An FKBP-type domain poses a problem of mixed chemistry: a hollow lined with aromatic and aliphatic side chains is bordered by charged groups, exposed backbone and a proline-rich loop. A partner has to cover the nonpolar surface while compensating the polar groups that it strips of water. The target here was the FKBP-type prolyl isomerase domain of the 46 kDa FK506-binding nuclear protein from Spodoptera frugiperda, and the binder was an antibody Fv.

Target sequence: GKVVMVYYEGRLKQNNKMFDNCVKGPGFKFRLGSKEVISGWDVGIAGMKVGGKRKIVCPPAMAYGAKGSPPVIPPNSTLVFEVDLKNVK

Starting heavy and light chains: VH: QVELVQSGAEVKKPGESLKISCKGSGYFSISSYVGWVRQAPGKGLEWMGIILLLNSWIRYSPSFQGQVTISADKSISTAYLQWSSLKASDTAMYYCARTQSIFRYNSFHYWGQGTLVTVSS VL: DIALTQPASVSGSPGQSITISCTGTSSDIGGLDYVSWYQQHPGKAPKLMIYEVSKRPSGVSNRFSGSKSGNTASLTISGLQAEDEADYYCSSYDKKQVLWVFGGGTKLTVL

Folding the sequences together gives this model.
């Protein structure tokens, strides 16, 4: 339920191609556990401490599923994130 | 927190070139779209095209393909809209808009203040 | 290049509820759940009111709600206030065009 700020890189598992990052500024802000992000993030970021880094592998069911998120995320994509927790409020 | 600041109003003559800008500050995801939207006087909003900052992938609306050039310099968080030869019918307000992140990249949360372009002989 | 159909105008009295429709096709409204609604006051930039069919950005009143059924999306404004008088545009991702499209806009008058 806390608000977190993270830096991250995201890659498609199938080809290791980066599809997103946020590595400068105050970080990407969201309320953890509130479905503001994909479920793989709500589960995978839970319990992190500020300054922590975690690799999170999100299967399609915990990401964008069969629909994907065109054109960035193809259908049925497994996503790999490197997440750096910068702040908790 | 996120702001989009567009370049100032322009008064031009037909046939002149023009490049207007949209500079962002604050949070930036490289899986953000920047879109350009035209609003002719008294008319509705129309998408001109989009650019994905990640890889500079560009998609133009059919009505604007070949009429304008969209580009970006992600190192300075700036997108551009450019005409090689302006027409009087290009007189309009031009807005830039930007998506928030991959999780909300399907909607344009941030809008610039608009750039009024007036093209008259 | 108007891809989505909206009524040209709607009106209501303060305190009433109104609904604005936005009809498209299976490639846009009926495809993915990437439907948004924008409010535009005269001389101002558009403001996002609803995204992903029914979600509100931070700072948008819960008087604004969205839904869709089939190829038609709806924006409902409850408890109309004078400040709600504006133009309203729906927008959707269109998977055939691989691009976003706008509706023609609806002028809301609060009488």
């Amino acid at each position: 339920g806390k608000v977190v700020m993270v830096y991250y890189e995201g890659r498609l598992k199938q080809n290791n191609k980066m599809f997103d990052n946020c590595v400068k500024g105050p970080g990407f802000k969201f309320r953890l556990g509130s479905k503001e992000v994909i479920s793989g993030w709500d589960v995978g970021i839970a319990g992190m401490k500020v300054g922590g880094k975690r690799k999170i592998v999100c299967p399609p069911a915990m990401a964008y599923g069969a629909k994907g998120s065109p054109p960035v995320i193809p259908p049925n994509s497994t996503l790999v994130f490197e997440v750096d927790l910068k702040n908790v409020k | 927190q996120v702001e989009l600041v567009q370049s100032g109003a322009e008064v031009k003559k037909p046939g002149e070139s023009l490049k207007i800008s949209c500079k962002g500050s604050g949070y930036f995801s490289i899986s953000s779209y920047v879109g350009w939207v035209r609003q002719a006087p008294g008319k509705g909003l129309e998408w001109m095209g989009i650019i994905l900052l990640l890889n500079s992938w560009i998609r133009y609306s059919p009505s604007f393909q070949g009429q304008v050039t969209i580009s970006a310099d992600k190192s300075i968080s700036t997108a551009y809209l450019q005409w090689s030869s302006l027409k009087a019918s290009d007189t309009a307000m031009y807005y830039c808009a930007r998506t928030q992140s991959i999780f909300r990249y399907n909607s344009f949360h941030y809008w610039g203040q608009g750039t009024l372009v007036t093209v008259s002989s | 290049d108007i891809a989505l159909t909206q009524p040209a105008s709607v009106s209501g009295s303060p305190g009433q509820s109104i609904t604005i429709s936005c009809t498209g096709t299976s490639s846009d409204i009926g495809g993915l759940d990437y439907v948004s609604w924008y409010q535009q006051h005269p001389g101002k930039a558009p403001k996002l009111m609803i995204y992903e069919v029914s979600k509100r950005p931070s700072g948008v009143s819960n008087r604004f709600s969205g839904s869709k059924s089939g190829n038609t999306a709806s924006l409902t404004i409850s408890g109309l206030q004078a400040e709600d008088e504006a133009d309203y545009y729906c927008s959707s991702y269109d998977k055939k065009q691989v691009l976003w499209v706008f509706g023609g806009g609806t002028k809301l008058t609060v009488l």

Every structure and every effect on binding described here came from computation, and none was measured. Residues were numbered sequentially along each chain, without an antibody numbering scheme. A script chose the mutations, and each variant was compared with the baseline, the best design up to that point.

The first variant, heavy Y27Q/S29Y/F103A, underperformed the starting design in silico. In that design, heavy Y27 of CDR-H1 had rested against target C22, heavy S29 had hydrogen-bonded to target D20, and heavy F103 of CDR-H3 had sat among target F28, V37, I38 and W41. The variant could not be placed reliably on the target. Cutting a phenylalanine back to alanine plausibly left the hollow underfilled, but the CDR-H1 mutations may have shared the cost.

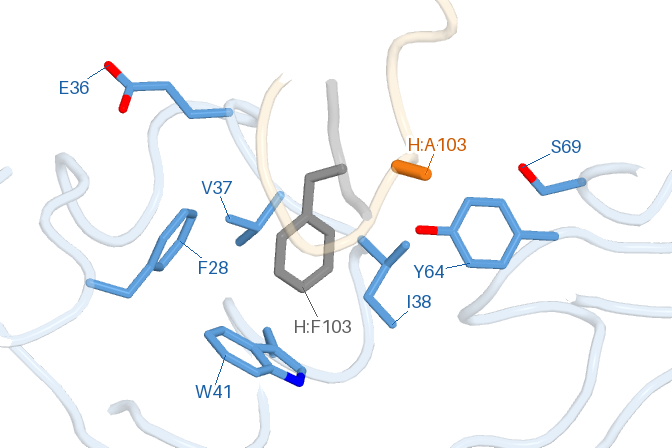
Heavy F103A is shown near target F28, V37, I38 and W41, with the old side chain in gray, the new one in orange and target residues in blue. In every panel, a dashed line is a polar contact in that particular model; the text follows the consensus of the predictions, so the two can differ.

Heavy F28Y/S101V was predicted to be neutral and was not kept. Heavy position 28 only grazed target N21 and C22, with or without the added hydroxyl. Heavy S101 had lain against target F28, whereas the valine merely brushed target Y8 and D20. Among other adjustments, heavy I102 gained contact with target W41 and F81, while heavy R104 lost its salt bridge to target E36, so gains and losses may have cancelled.

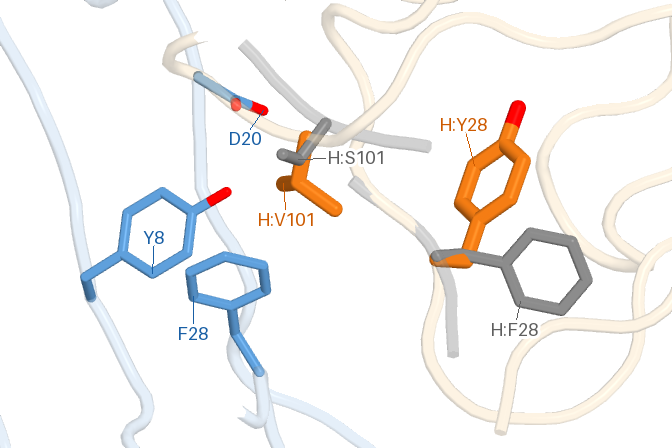
Heavy F28Y/S101V is shown with target Y8, D20 and F28.

Heavy I30T/S31N combined with light Y34S ranked lower than the baseline. Heavy I30 and S31 had fastened CDR-H1 to the target strand running from F19 to N21, through packing and hydrogen bonds that relied heavily on backbone atoms. Light Y34 had only skimmed target G68 and S69. No dependable model of the new complex emerged, leaving disturbance of the strand contacts as a plausible but unisolated cause.

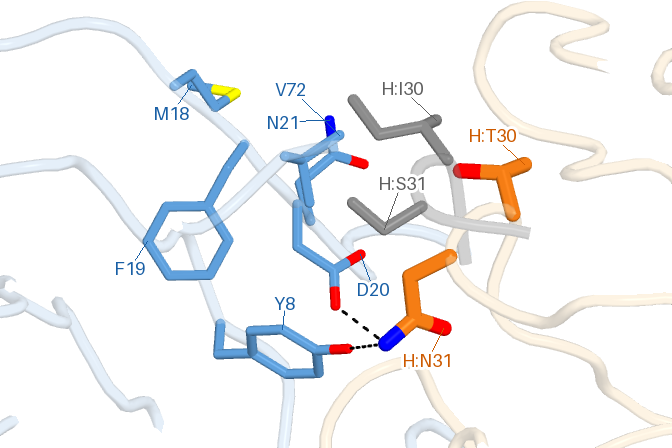
Heavy I30T/S31N is shown beside target M18, F19, D20 and N21.

Heavy I30P combined with light D94A/W100F outperformed the starting design in silico by a wide margin and became the baseline. Proline, which has no amide hydrogen, gave up the backbone hydrogen bonds that the isoleucine had made to target D20 and N21, but still packed against both and reached target M18. Heavy F103 extended its contacts to target Y8 and F81, heavy R104 bonded to the backbone of target K29, and heavy Y33 loosened from target P71. Neither light position, both in CDR-L3, held a steady target contact before or after. Proline may have stiffened CDR-H1 in a useful shape, or the light mutations may have acted indirectly; their contributions could not be separated.

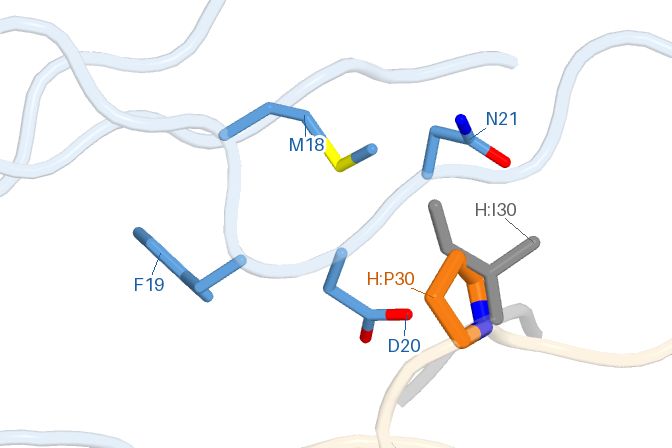
Heavy I30P is shown with target M18, F19, D20 and N21.

On this new background, heavy F103I was predicted to be strongly deleterious. Isoleucine still touched target F28, V37 and W41 but no longer reached Y8, I38 or F81, and the neighboring heavy S101 and I102 also lost some packing. Because this was a single mutation, it indicated that hydrophobicity alone was insufficient. The aromatic lining probably suited a long, flat ring better than a shorter, branched side chain.

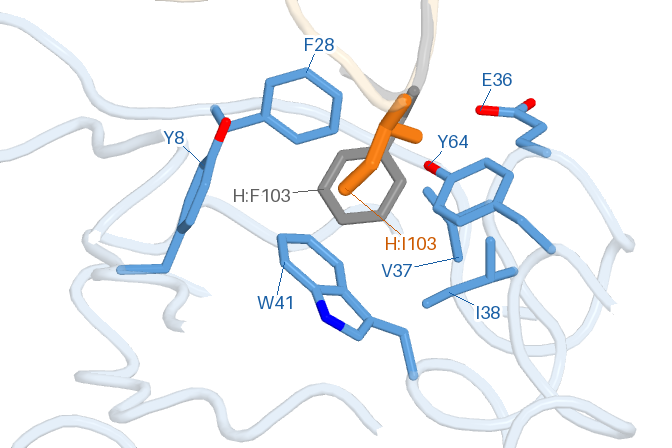
Heavy F103I is shown among target Y8, F28, V37, I38 and W41.

Heavy S101G/I102Y/Y105W ranked far lower. In the baseline, heavy I102 had nestled against target F19, D20, Y64, V72 and I73, its backbone hydrogen-bonded to D20 and Y64. Heavy S101 had met target F28, while heavy Y105 had been at the fringe, near target S69. The variant had no convincing bound arrangement. Tyrosine may have crowded the isoleucine's niche, and glycine may have slackened the loop.

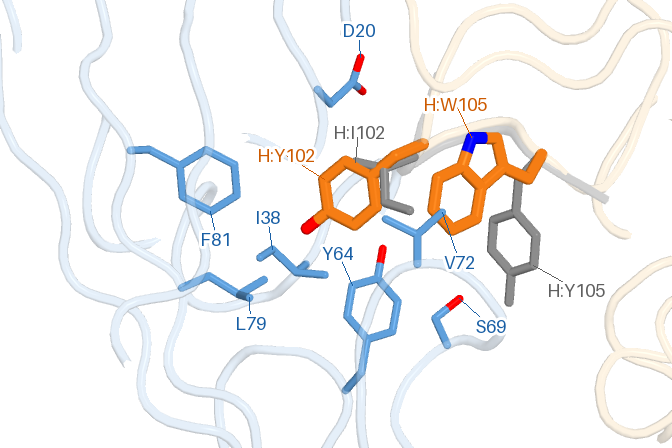
Heavy I102Y/Y105W is shown with target D20, Y64, S69, V72 and F81.

Heavy F103T also underperformed severely in silico. The phenyl ring had spanned the hollow, touching target Y8, F28, V37, I38, W41 and F81, and with threonine the binder's position became uncertain. A short side chain would be expected to leave much of that space empty while bringing a hydroxyl into largely nonpolar surroundings.

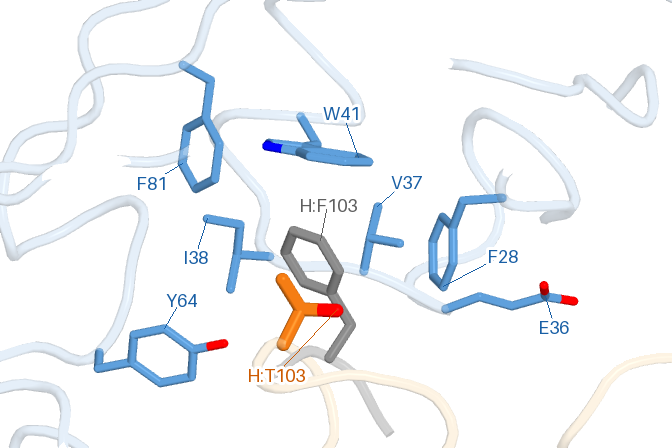
Heavy F103T is shown among target F28, V37, I38, W41 and F81.

The pair heavy S29Y/F103I ranked much lower than the baseline. It removed both the serine that had bonded to target D20 and the ring in the hollow, and gave no trustworthy complex. Since heavy F103I had been very costly alone, the result said little about tyrosine at heavy position 29.

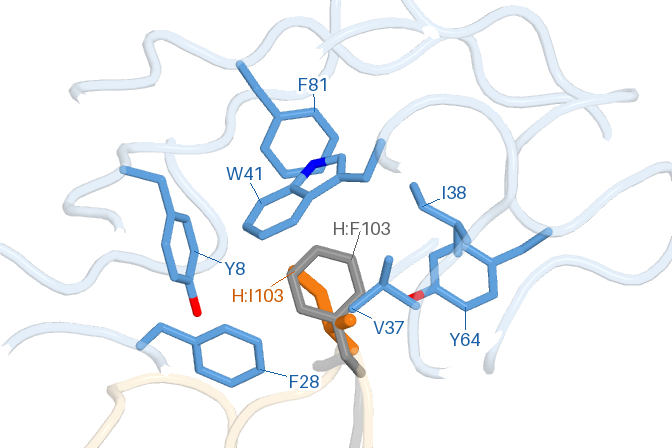
Heavy F103I is shown with target Y8, F28, W41, Y64 and F81.

For heavy Y27R/S101P/I102V, the predicted effect was strongly deleterious. Heavy Y27 had hydrogen-bonded to target N21 and lain across N21 and C22, while heavy S101 and I102 had held their places beside target F28 and Y64, respectively. The new contacts could not be established. Proline might have distorted the backbone next to the hydrogen bonds of heavy I102, and valine offered less packing surface, but no single mutation could be blamed.

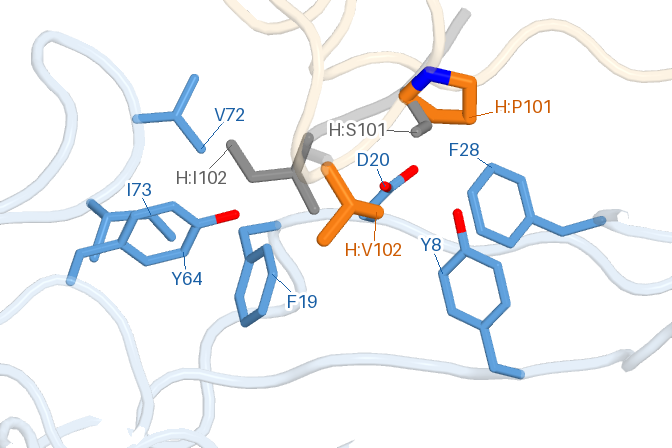
Heavy S101P/I102V is shown with target F19, D20, F28, Y64, V72 and I73.

Heavy Y33F ranked higher and was carried forward. The CDR-H1 tyrosine had made only glancing contact with target P70 and P71, whereas phenylalanine settled against P71. Aromatic faces pair well with proline rings, and removing the hydroxyl probably allowed a closer fit or spared the cost of desolvating it.

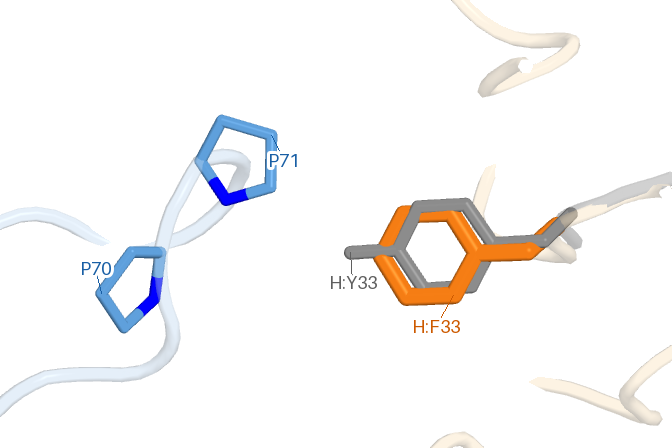
Heavy Y33F is shown beside target P70 and P71.

Heavy Y105M together with light K55R was predicted to be beneficial, and both mutations entered the baseline. Where the tyrosine had hardly met target Y64 and S69, the flexible, nonpolar methionine packed against target V72. In CDR-L2, the lysine had bonded to the backbone of target K35; arginine, with its broader array of donors, engaged the backbone of S34 as well. Heavy S31 gained a backbone hydrogen bond to target D20, while heavy Y27 lost a hydrogen bond to target N21. Either mutation, or both, could have produced the improvement.

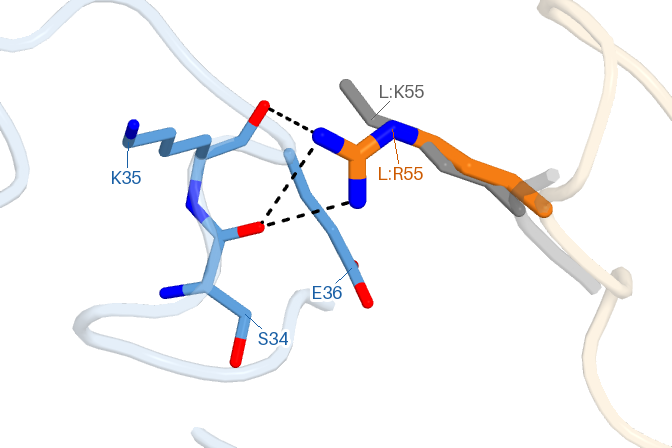
Light K55R is shown with target S34, K35 and E36.

With heavy F103V, the design ranked far lower. Of the whole lining that phenylalanine had touched, valine retained only target F28. This agreed with the isoleucine and threonine results: small, beta-branched residues apparently lacked the reach and shape to fill the hollow.

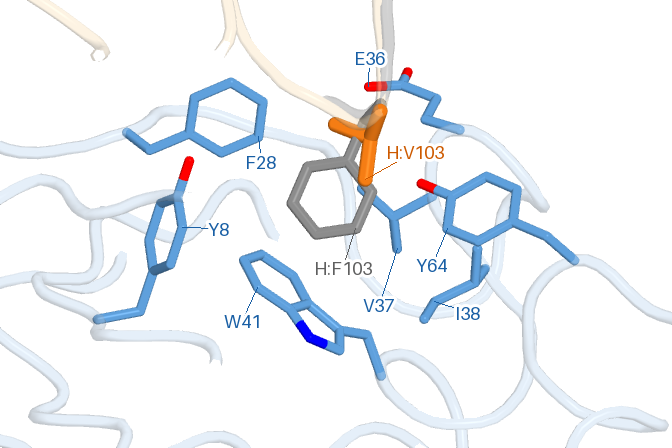
Heavy F103V is shown among target Y8, F28, V37, I38 and W41.

Heavy S31R greatly underperformed the baseline in silico. Arginine preserved the hydrogen bond to the backbone of target F19 and even formed a salt bridge with target D20. However, the backbone hydrogen bonds from heavy positions 31 and 102 to D20 disappeared, and heavy P30 lost its packing against target D20 and N21. The bulkier residue seemed to have bought a charge pair at the price of the close fit of both loops around that aspartate.

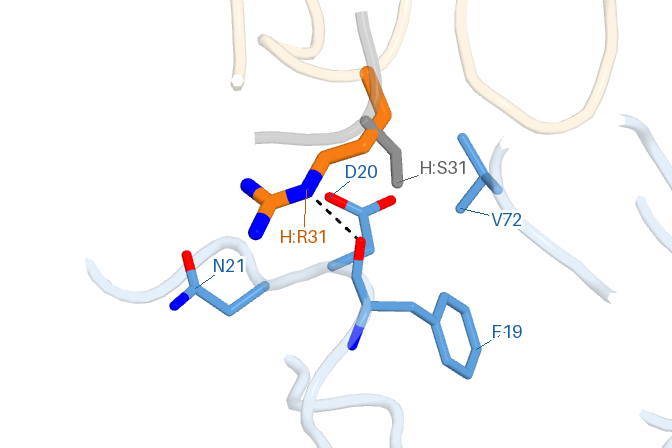
Heavy S31R is shown with target F19, D20, N21 and V72.

Heavy S101L/M105Y was predicted to be highly deleterious. The binder shifted, and leucine at heavy position 101 took over contacts that had belonged to heavy I102: packing against target F19, V72 and I73 and a backbone hydrogen bond to Y64. Heavy I102 moved toward target F28, I38 and W41 and lost its backbone bond to D20. The restored tyrosine found no stable partner in place of methionine's contact with target V72. The pattern suggested that CDR-H3 had slipped out of register, although the reversion may also have contributed to the loss.

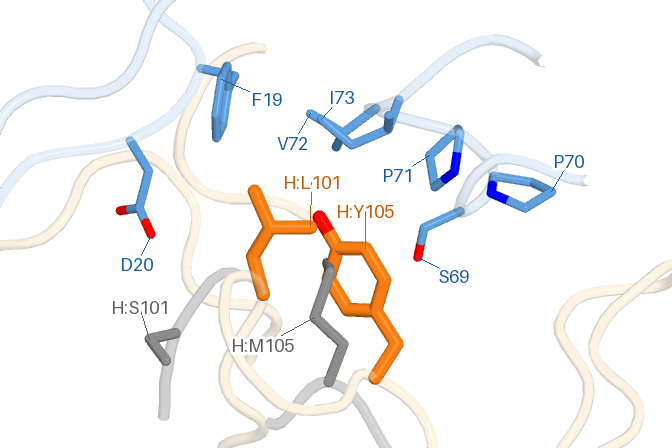
Heavy S101L/M105Y is shown with target F19, D20, P70, P71, V72 and I73.

Heavy P30F/L54F ranked lower. Phenylalanine at heavy position 30 recovered a backbone hydrogen bond to target D20 but packed only against N21. In CDR-H2, heavy F54 added target M18 to the leucine's contact with F19. Despite further gains by heavy Y27 and R104, heavy I102 lost its backbone bond to target D20 and its packing against Y64 and I73. New contacts at the rim apparently did not repay a poorer fit near the center.

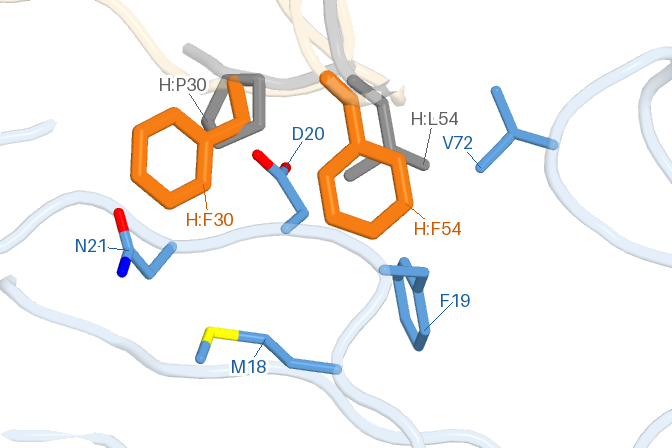
Heavy P30F/L54F is shown with target M18, F19, D20 and N21.

The best design overall carried heavy I30P/Y33F/Y105M and light K55R/D94A/W100F. It ranked far higher than the starting antibody, and its interface was modelled with confidence.

Final heavy and light chains: VH: QVELVQSGAEVKKPGESLKISCKGSGYFSPSSFVGWVRQAPGKGLEWMGIILLLNSWIRYSPSFQGQVTISADKSISTAYLQWSSLKASDTAMYYCARTQSIFRMNSFHYWGQGTLVTVSS VL: DIALTQPASVSGSPGQSITISCTGTSSDIGGLDYVSWYQQHPGKAPKLMIYEVSRRPSGVSNRFSGSKSGNTASLTISGLQAEDEADYYCSSYAKKQVLFVFGGGTKLTVL

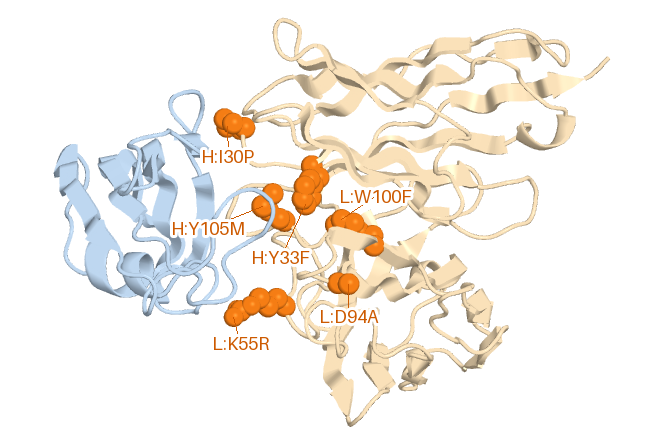
The whole final complex is shown with the target in pale blue, the binder in pale orange and the side chains that differ from the start as orange spheres.

Taken together, the predictions favored a binder anchored by CDR-H3, with phenylalanine at heavy position 103 filling the aromatic hollow and isoleucine at heavy 102 packed beside it, its backbone bonded to target D20 and Y64. They favored a closely fitted CDR-H1, with serines at heavy 29 and 31 around target D20 and, in company with light D94A/W100F, proline at heavy 30. Along the target's proline-rich loop they preferred nonpolar side chains: phenylalanine at heavy 33 against P71 and methionine at heavy 105 against V72, the latter introduced together with light R55. At the polar rim, light R55 bonded to the backbone of target S34 and K35, and heavy R104 paired with target E36.

The predictions argued most clearly against smaller, nonaromatic residues at heavy 103 and against arginine at heavy 31. Less directly, they disfavored combinations that placed glycine, proline or leucine at heavy 101, replaced heavy I102, or enlarged heavy 30 and 54 together. Against this target, added contacts were not predicted to help when they came at the expense of the fit around D20 and within the hollow.